A nanobody against a DUF1871 family protein, swap by swap

The target was a DUF1871 family protein from Actinomycetes: MLPVESIRLLLNEWDPIGVADSVDDEYDCLVWPLLSRLRAGADVDGIRKYLRHEMSDHFGLDSDVDGIAERLVSWWGSR

The starting binder was this nanobody: EVQLVESGGGLVQPGGSLRLSCAASGFTFSSSEMSWVRQAPGKGLEWIGRILKVGITVYNPSLKSLVTISRDNSKNTLYLQMNSLRAEDTATYYCATEIYDDYYPPTAYWGQGTTVTVSS

Backbone model:
């Protein structure tokens, strides 16, 4: 499975907008930026800050990002 | 081939309204997030807003009261409605998108722009 496919899956499981039953690509704008940060060695705090900014700025949402940030870093470390 | 073509620009008086269109082709429009950006003469780019694939809109807070973004997926067309236009809204208006790919970072595409002039 490509890393981008795994990141997309995790984002759709998180689904902060609540649209994963209808579409599977609403969060694709986050995939490559997340992969780039993980490749650069970002820790949970770094991923959380990125996602909090993108939820507010890109999606206009105030969403809890702690769980998804932990899952992304854990997945990256165990692959 | 990805193409974005803006239209609907022209001369409008202060206080007037204008609707711009962006015709899209060469990609799956309904699966793409779309944005509007403008550039006033001699100035940098100013982001206006975006519309998500599911139709949620996010706006530049400075412009939120003046603009409305919508899309018609059956016509592959993005719209920008502007109201209460002022001289400072004189600019070239562009639509833009990024095309996702599993193997390569996304590619940005821009239209040629349509010019709006707000003048007495």
């Amino acid at each position: 499975m490509l890393p981008v496919e795994s990141i997309r899956l995790l984002l759709n499981e998180w689904d902060p907008i609540g649209v994963a039953d209808s579409v599977d690509d609403e969060y694709d704008c986050l995939v490559w930026p997340l992969l780039s940060r993980l490749r650069a060695g970002a820790d949970v705090d770094g991923i959380r800050k990125y996602l909090r900014h993108e939820m507010s700025d890109h999606f206009g949402l105030d969403s809890d990002v702690d769980g998804i940030a932990e899952r992304l870093v854990s997945w990256w470390g165990s692959r | 081939e990805v193409q974005l073509v803006e239209s609907g620009g022209g001369l409008v008086q202060p206080g007037g309204s204008l609707r711009l269109s962006c015709a899209a082709s060469g990609f799956t429009f309904s699966s793409s997030e779309m944005s509007w950006v403008r550039q006033a003469p001699g100035k940098g780019l100013e982001w206006i807003g975006r519309i998500l694939k599911v139709g949620i809109t996010v706006y530049n807070p400075s412009l939120k009261s003046l603009v409305t973004i919508s899309r018609d997926n059956s016509k592959n067309t993005l719209y920008l409605q502007m109201n209460s236009l002022r001289a400072e809204d004189t600019a070239t208006y562009y639509c833009a998108t990024e095309i996702y790919d599993d193997y390569y970072p996304p590619t940005a595409y821009w239209g040629q722009g349509t010019t709006v002039t707000v003048s007495s």

Residues are numbered sequentially along each chain, not by an antibody scheme. All structures and binding outcomes here were predicted by computation, and none was measured.

The site spanned helices and loops of the target. The binder's CDR2 loop lay against target V19, V23 and the acidic pair D25 and E26, and reached across to target D57, H58 and F59. Binder E33, in CDR1, hydrogen-bonded to H58. CDR3 covered a mostly helical surface that included target V4, R8, D28, V31 and W32. Each candidate was made from the current lead, initially the starting binder, and compared with it.

The first candidate, Y103W in CDR3, was a predicted loss. The tyrosine had rested against target L2, and the tryptophan did the same. The larger ring found no new partner, though the contacts did not explain why it fared worse.

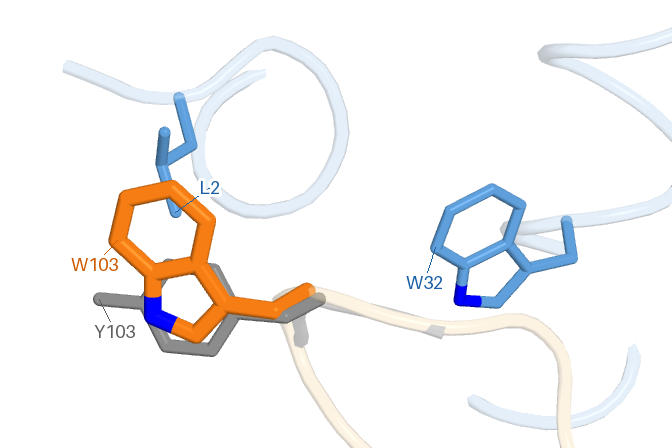
Y103W is shown near target L2 and W32, with the old side chain gray, the new one orange and target residues blue. In every panel, a dashed line is a polar contact in that particular model; some don't hold up in repeat predictions, and the text doesn't count them.

V54H + D101I scored far below the current lead. Binder V54 had nestled against target V19, V23 and E26, while the backbone of binder D101 hydrogen-bonded to target W32. With a polar ring in the first position and a hydrophobic branch in the second, the binder could not be placed reliably. Either swap could have been responsible.

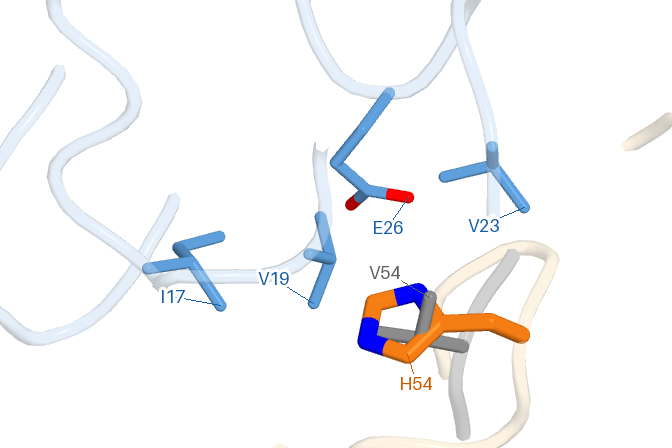
V54H is shown with target I17, V19, V23 and E26.

R50G + D102Y gave a large predicted loss. Binder R50 had hydrogen-bonded to the backbone of target D57 and leaned on H58, and binder D102 had formed a salt bridge with target R8. Glycine has no side chain to reach with and tyrosine has no charge, so both swaps plausibly removed polar anchors, although the new binding geometry was uncertain.

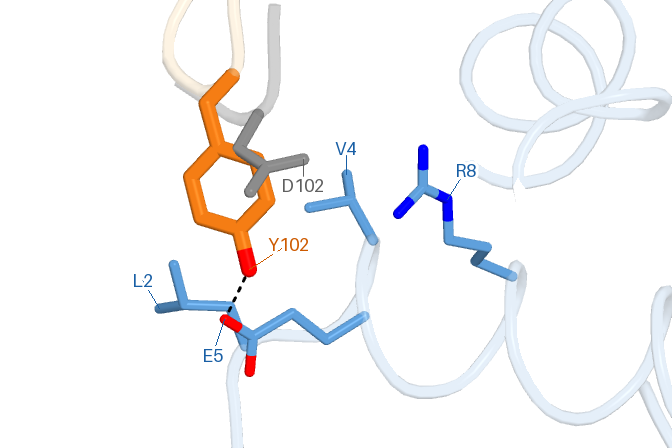
D102Y appears beside target L2, V4, E5 and R8.

S31K + L52Y was predicted to bind much more weakly. Binder S31, in CDR1, had only grazed target D25, whereas L52, in CDR2, sat against target F59. Lysine near an acid seems reasonable, and tyrosine may have been too bulky beside F59, but no dependable arrangement emerged in which to check either idea.

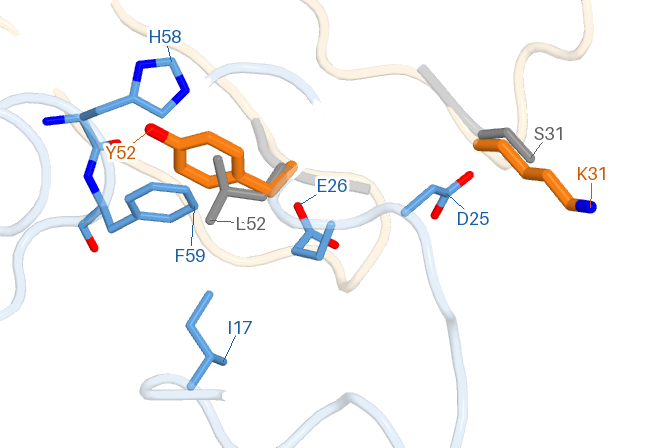
S31K + L52Y is laid onto the earlier design's pose, near target D25, E26, H58 and F59.

V58R + Y103D was predicted to be strongly deleterious. Binder V58 had touched the rings of target H58 and F59, and binder Y103 had touched target L2. Both swaps put a charge where a largely nonpolar contact had been, a possible reason why the candidate had no settled position on the target.

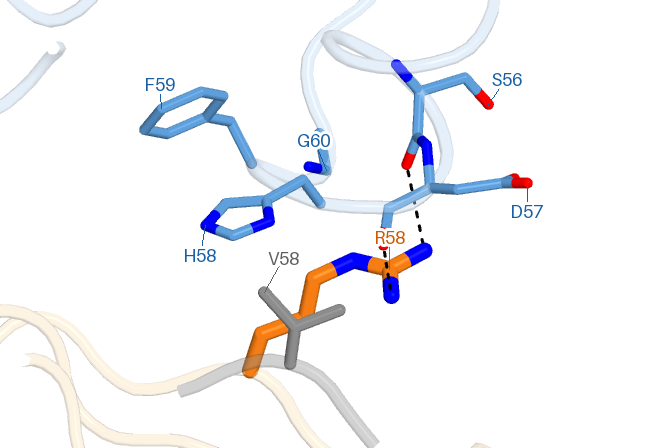
V58R is shown with target D57, H58, F59 and G60.

A108S, in CDR3, scored below the current lead. Neither alanine nor serine held a steady contact with the target, yet binder Y100 lost target V31 and R8, including the hydrogen bond to R8, and met C29 instead. A residue outside the interface may thus have influenced how the loop sat.

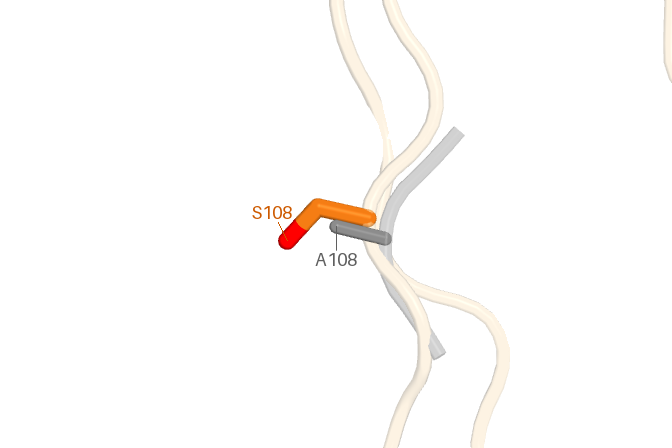
A108S is shown with no target residue close enough to draw.

With L52V, the candidate was expected to be a far weaker binder. Leucine had reached target F59, and with valine the complex could no longer be modelled with confidence. Valine is also hydrophobic but is shorter and branches nearer the backbone, which suggested that reach and shape mattered at this position.

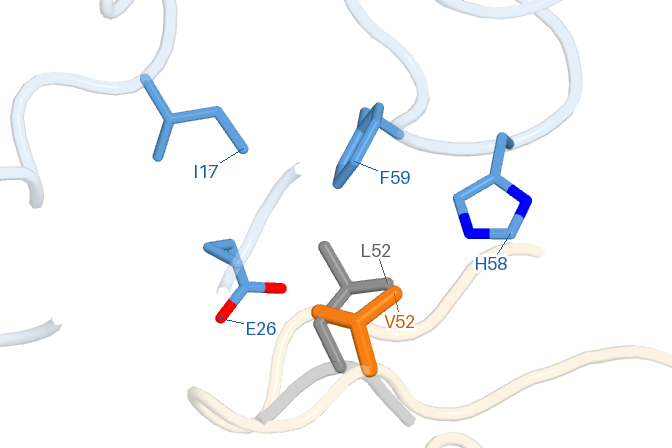
L52V appears with target I17, E26, H58 and F59.

Y100I brought a predicted loss. This CDR3 tyrosine had spread over target R8, D28, V31 and W32 and hydrogen-bonded to R8, while isoleucine kept only D28. The smaller side chain, lacking both ring and hydroxyl, apparently could not cover that surface. The starting binder was still the current lead.

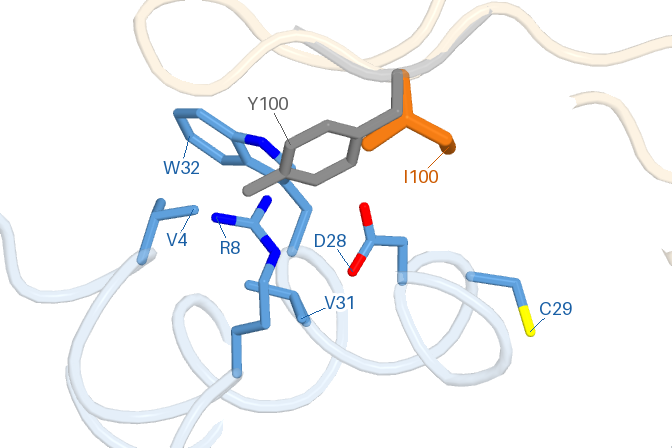
Y100I is shown among target R8, D28, C29, V31 and W32.

T57P + P105R brought a predicted gain and became the current lead. Binder position 57, in CDR2, had no steady target contact before or after, and arginine at 105 lay against target W32 as proline had. Arginine can stack its charged group on an aromatic ring, and removing proline frees the backbone, which may explain why CDR3 rearranged. Binder Y104 gained target V4 and a hydrogen bond to R8, while binder Y100 left R8 and D28 for target C29. This candidate alone could not divide the credit between the swaps.

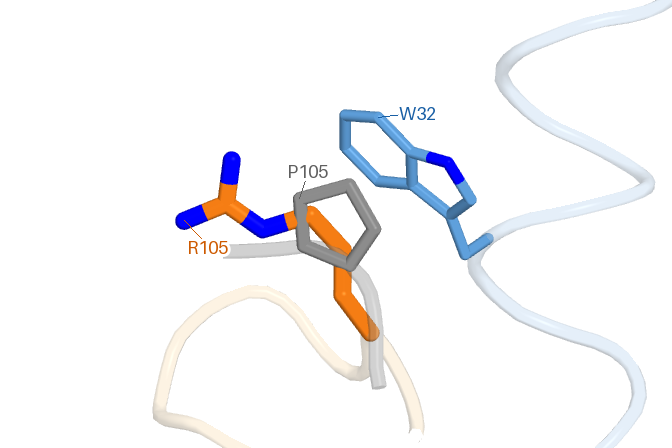
P105R is shown beside target W32.

L52N + Y104N was predicted to bind far more weakly. Binder L52 had met target F59, and binder Y104 by now covered target V4, R8, D28 and V31. Small, polar asparagines were probably poor substitutes for those broader surfaces, and the candidate could not be positioned with any certainty.

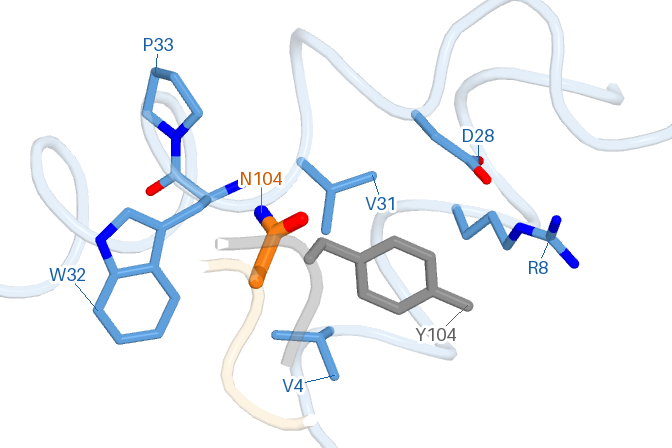
Y104N is laid onto the earlier design's pose, near target V4, R8, D28, V31 and W32.

For K53Q + V54N, the result was a large predicted loss. These CDR2 neighbours had both hydrogen-bonded through their backbones to target E26, with K53 also against D25 and V54 against V19 and V23. No trustworthy placement remained. Losing a positive charge beside acids, a nonpolar contact beside valines, or both could account for that.

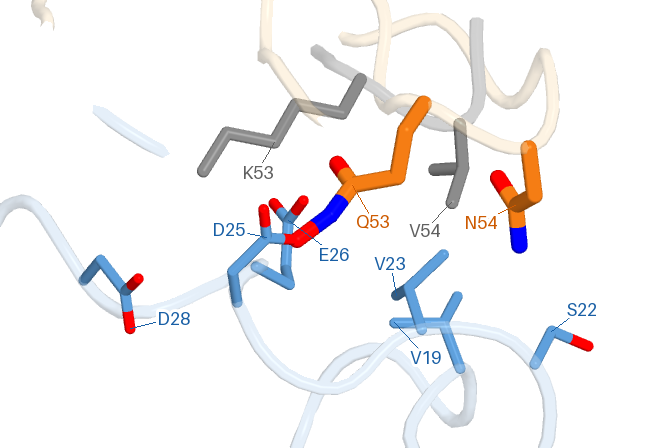
K53Q + V54N appears with target V19, V23, D25 and E26.

Y103W, tried again on the current lead, was predicted to bind more tightly and was kept. In this setting the tyrosine only brushed target V4 and W32, whereas tryptophan settled against W32. The swap that had been a predicted loss beside target L2 probably helped here because the rearranged loop offered it an aromatic partner.

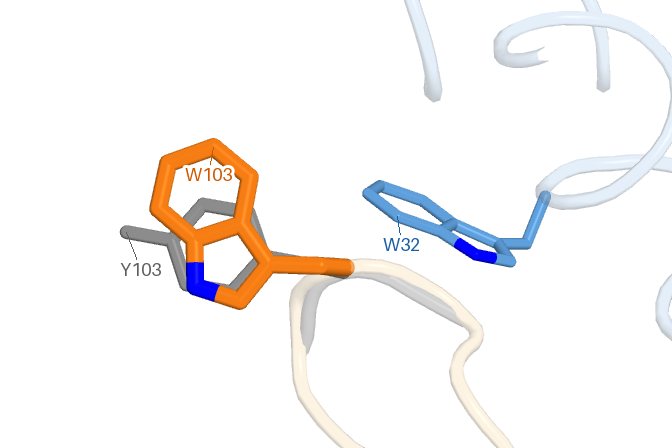
Y103W is shown beside target W32.

R50N + V54H scored far below the current lead. Binder R50 had hydrogen-bonded to the backbones of target D57 and H58, but the shorter asparagine scarcely reached H58. Histidine at 54 traded target V23 for I17 and added a hydrogen bond to E26, while binder Y104 lost one it had acquired to target E5. The missing arginine bonds were a plausible cost, though neither swap was tested alone.

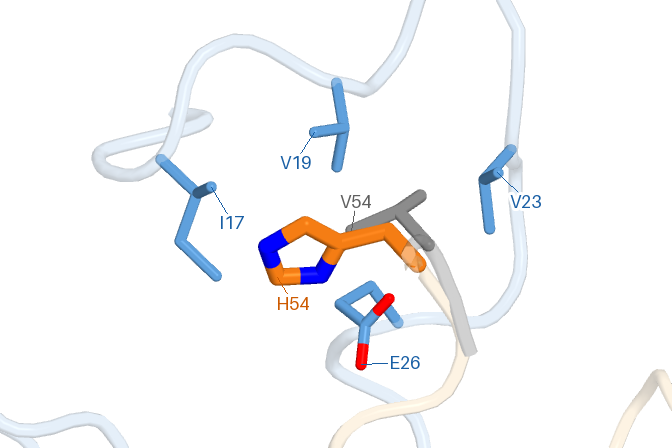
V54H appears among target I17, V19, V23 and E26.

E33H + V54N was predicted to be highly deleterious. Binder E33 had sat near the like charge of target E26 while hydrogen-bonding to H58, and histidine bonded to target D25 instead. Asparagine at 54 retained only target V23. The whole binder shifted: its R50 left D57 and H58 for a salt bridge with E26, its L52 lost F59, and its framework W47 met H58 and F59. Any relief from charge repulsion was seemingly outweighed.

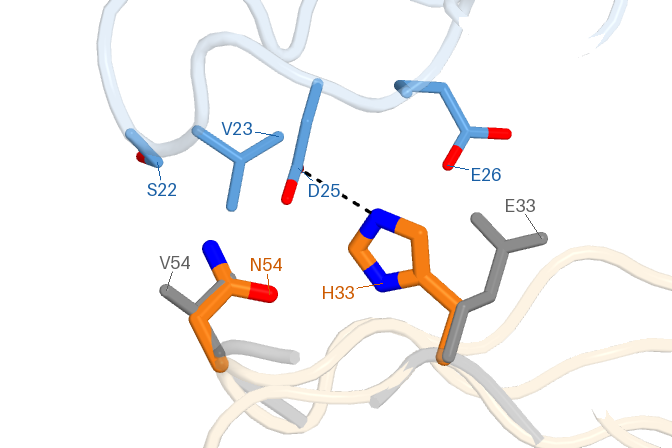
E33H + V54N is shown with the old binder laid onto the new pose, near target S22, V23, D25 and E26.

F29V + K53H was predicted to be beneficial, and both swaps were carried forward. Binder position 29, in CDR1, made no lasting target contact in either form. Histidine at 53 stayed against target D25 and E26, exchanging lysine's hydrogen bond to the D25 backbone for one to E26, and binder L52 also gained contact with E26. A closer fit around that glutamate may have helped, although an indirect effect of F29V could not be excluded.

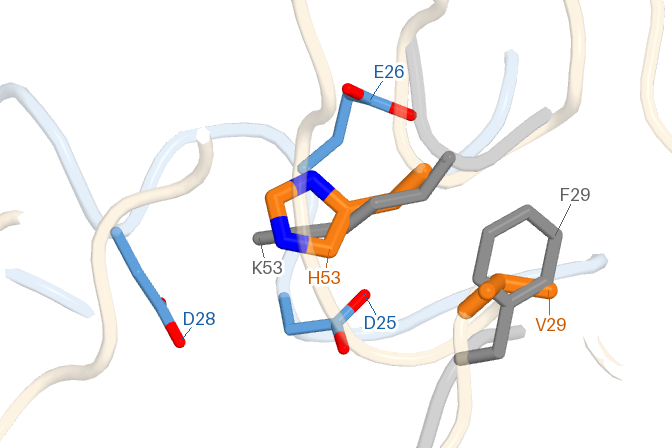
F29V + K53H is shown with target D25, E26 and D28.

Y104F + R105Y was expected to be a weaker binder. Phenylalanine at 104 still covered target V4, R8, D28 and V31, but without the hydroxyl it lost the hydrogen bonds to E5 and R8. Tyrosine at 105 stayed on target W32, and binder Y100 gained D28. The lost bonds offered a likely explanation, but removing the arginine may also have counted.

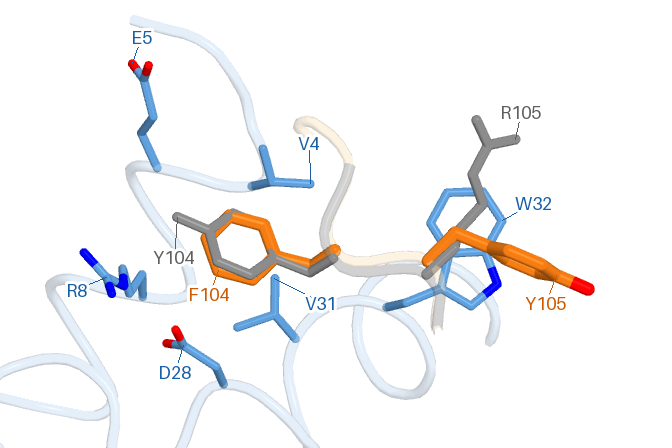
Y104F + R105Y appears with target V4, E5, R8, D28, V31 and W32.

Y104W scored below the current lead. Tryptophan covered the same patch, also leaned on target E5 and hydrogen-bonded to target D28, which binder Y100 again picked up. Like phenylalanine, however, it lacked tyrosine's hydrogen bonds to target E5 and R8, suggesting that these were worth more than extra ring surface.

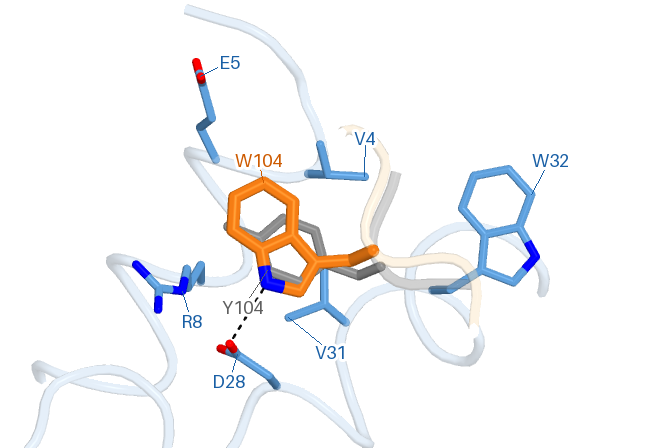
Y104W is shown among target V4, E5, R8, D28 and V31.

R105P, a return to the starting residue, produced a large predicted loss. Proline still touched target W32, but binder W103 lost W32, binder Y104 lost target V4, and binder Y100 moved from target C29 back to R8. Binder H53 gained a hydrogen bond to the target D25 backbone. This single swap showed that position 105 mattered in the current lead, probably through the way it let CDR3 arrange itself.

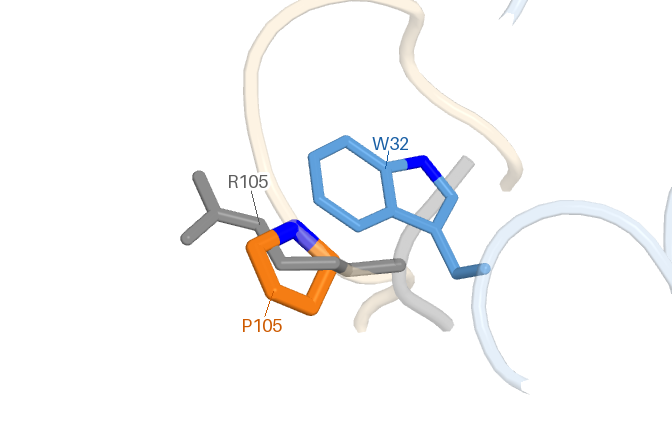
R105P is shown beside target W32.

The best design overall carried F29V + K53H + T57P + Y103W + P105R. It was predicted to bind much more tightly than the start, with a confidently modelled interface, and had this sequence: EVQLVESGGGLVQPGGSLRLSCAASGFTVSSSEMSWVRQAPGKGLEWIGRILHVGIPVYNPSLKSLVTISRDNSKNTLYLQMNSLRAEDTATYYCATEIYDDWYRPTAYWGQGTTVTVSS

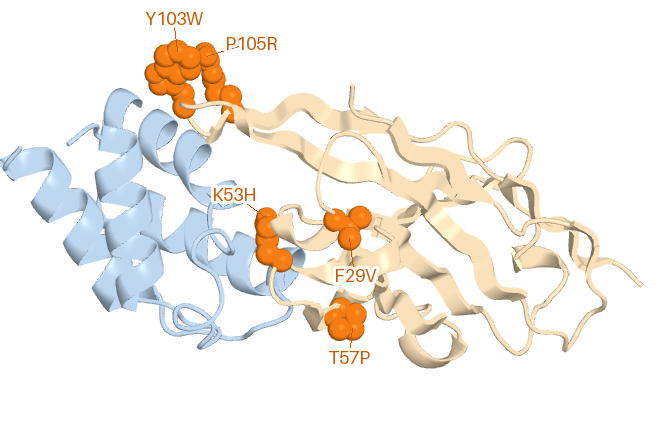
The whole final complex is shown with the target pale blue, the binder pale orange and the side chains that differ from the start as orange spheres.

On this target, the predictions favored a CDR3 with tyrosine at 104, its ring covering target V4, R8, D28 and V31 and its hydroxyl bonding to E5 and R8. They favored arginine at 105 against target W32, joined by tryptophan at 103 once T57P + P105R was present. Binder Y100 ended against target C29 and was preferred to isoleucine in the starting design.

In CDR2, they favored leucine at 52 against target F59 and E26, histidine at 53 bonding to E26, and small hydrophobic valines at 54, against target V19 and V23, and at 58, against F59. Binder R50 and E33 supplied hydrogen bonds around target H58. The evidence for positions 33, 50, 53, 54 and 58 came only from paired swaps, as did that for the noncontacting V29 and P57, so those preferences were less certain.

The predictions argued against shortening binder L52, restoring proline at 105, giving up the Y104 hydroxyl or putting serine at 108. More tentatively, they disfavored shortening R50 and placing polar or charged side chains at 54 and 58.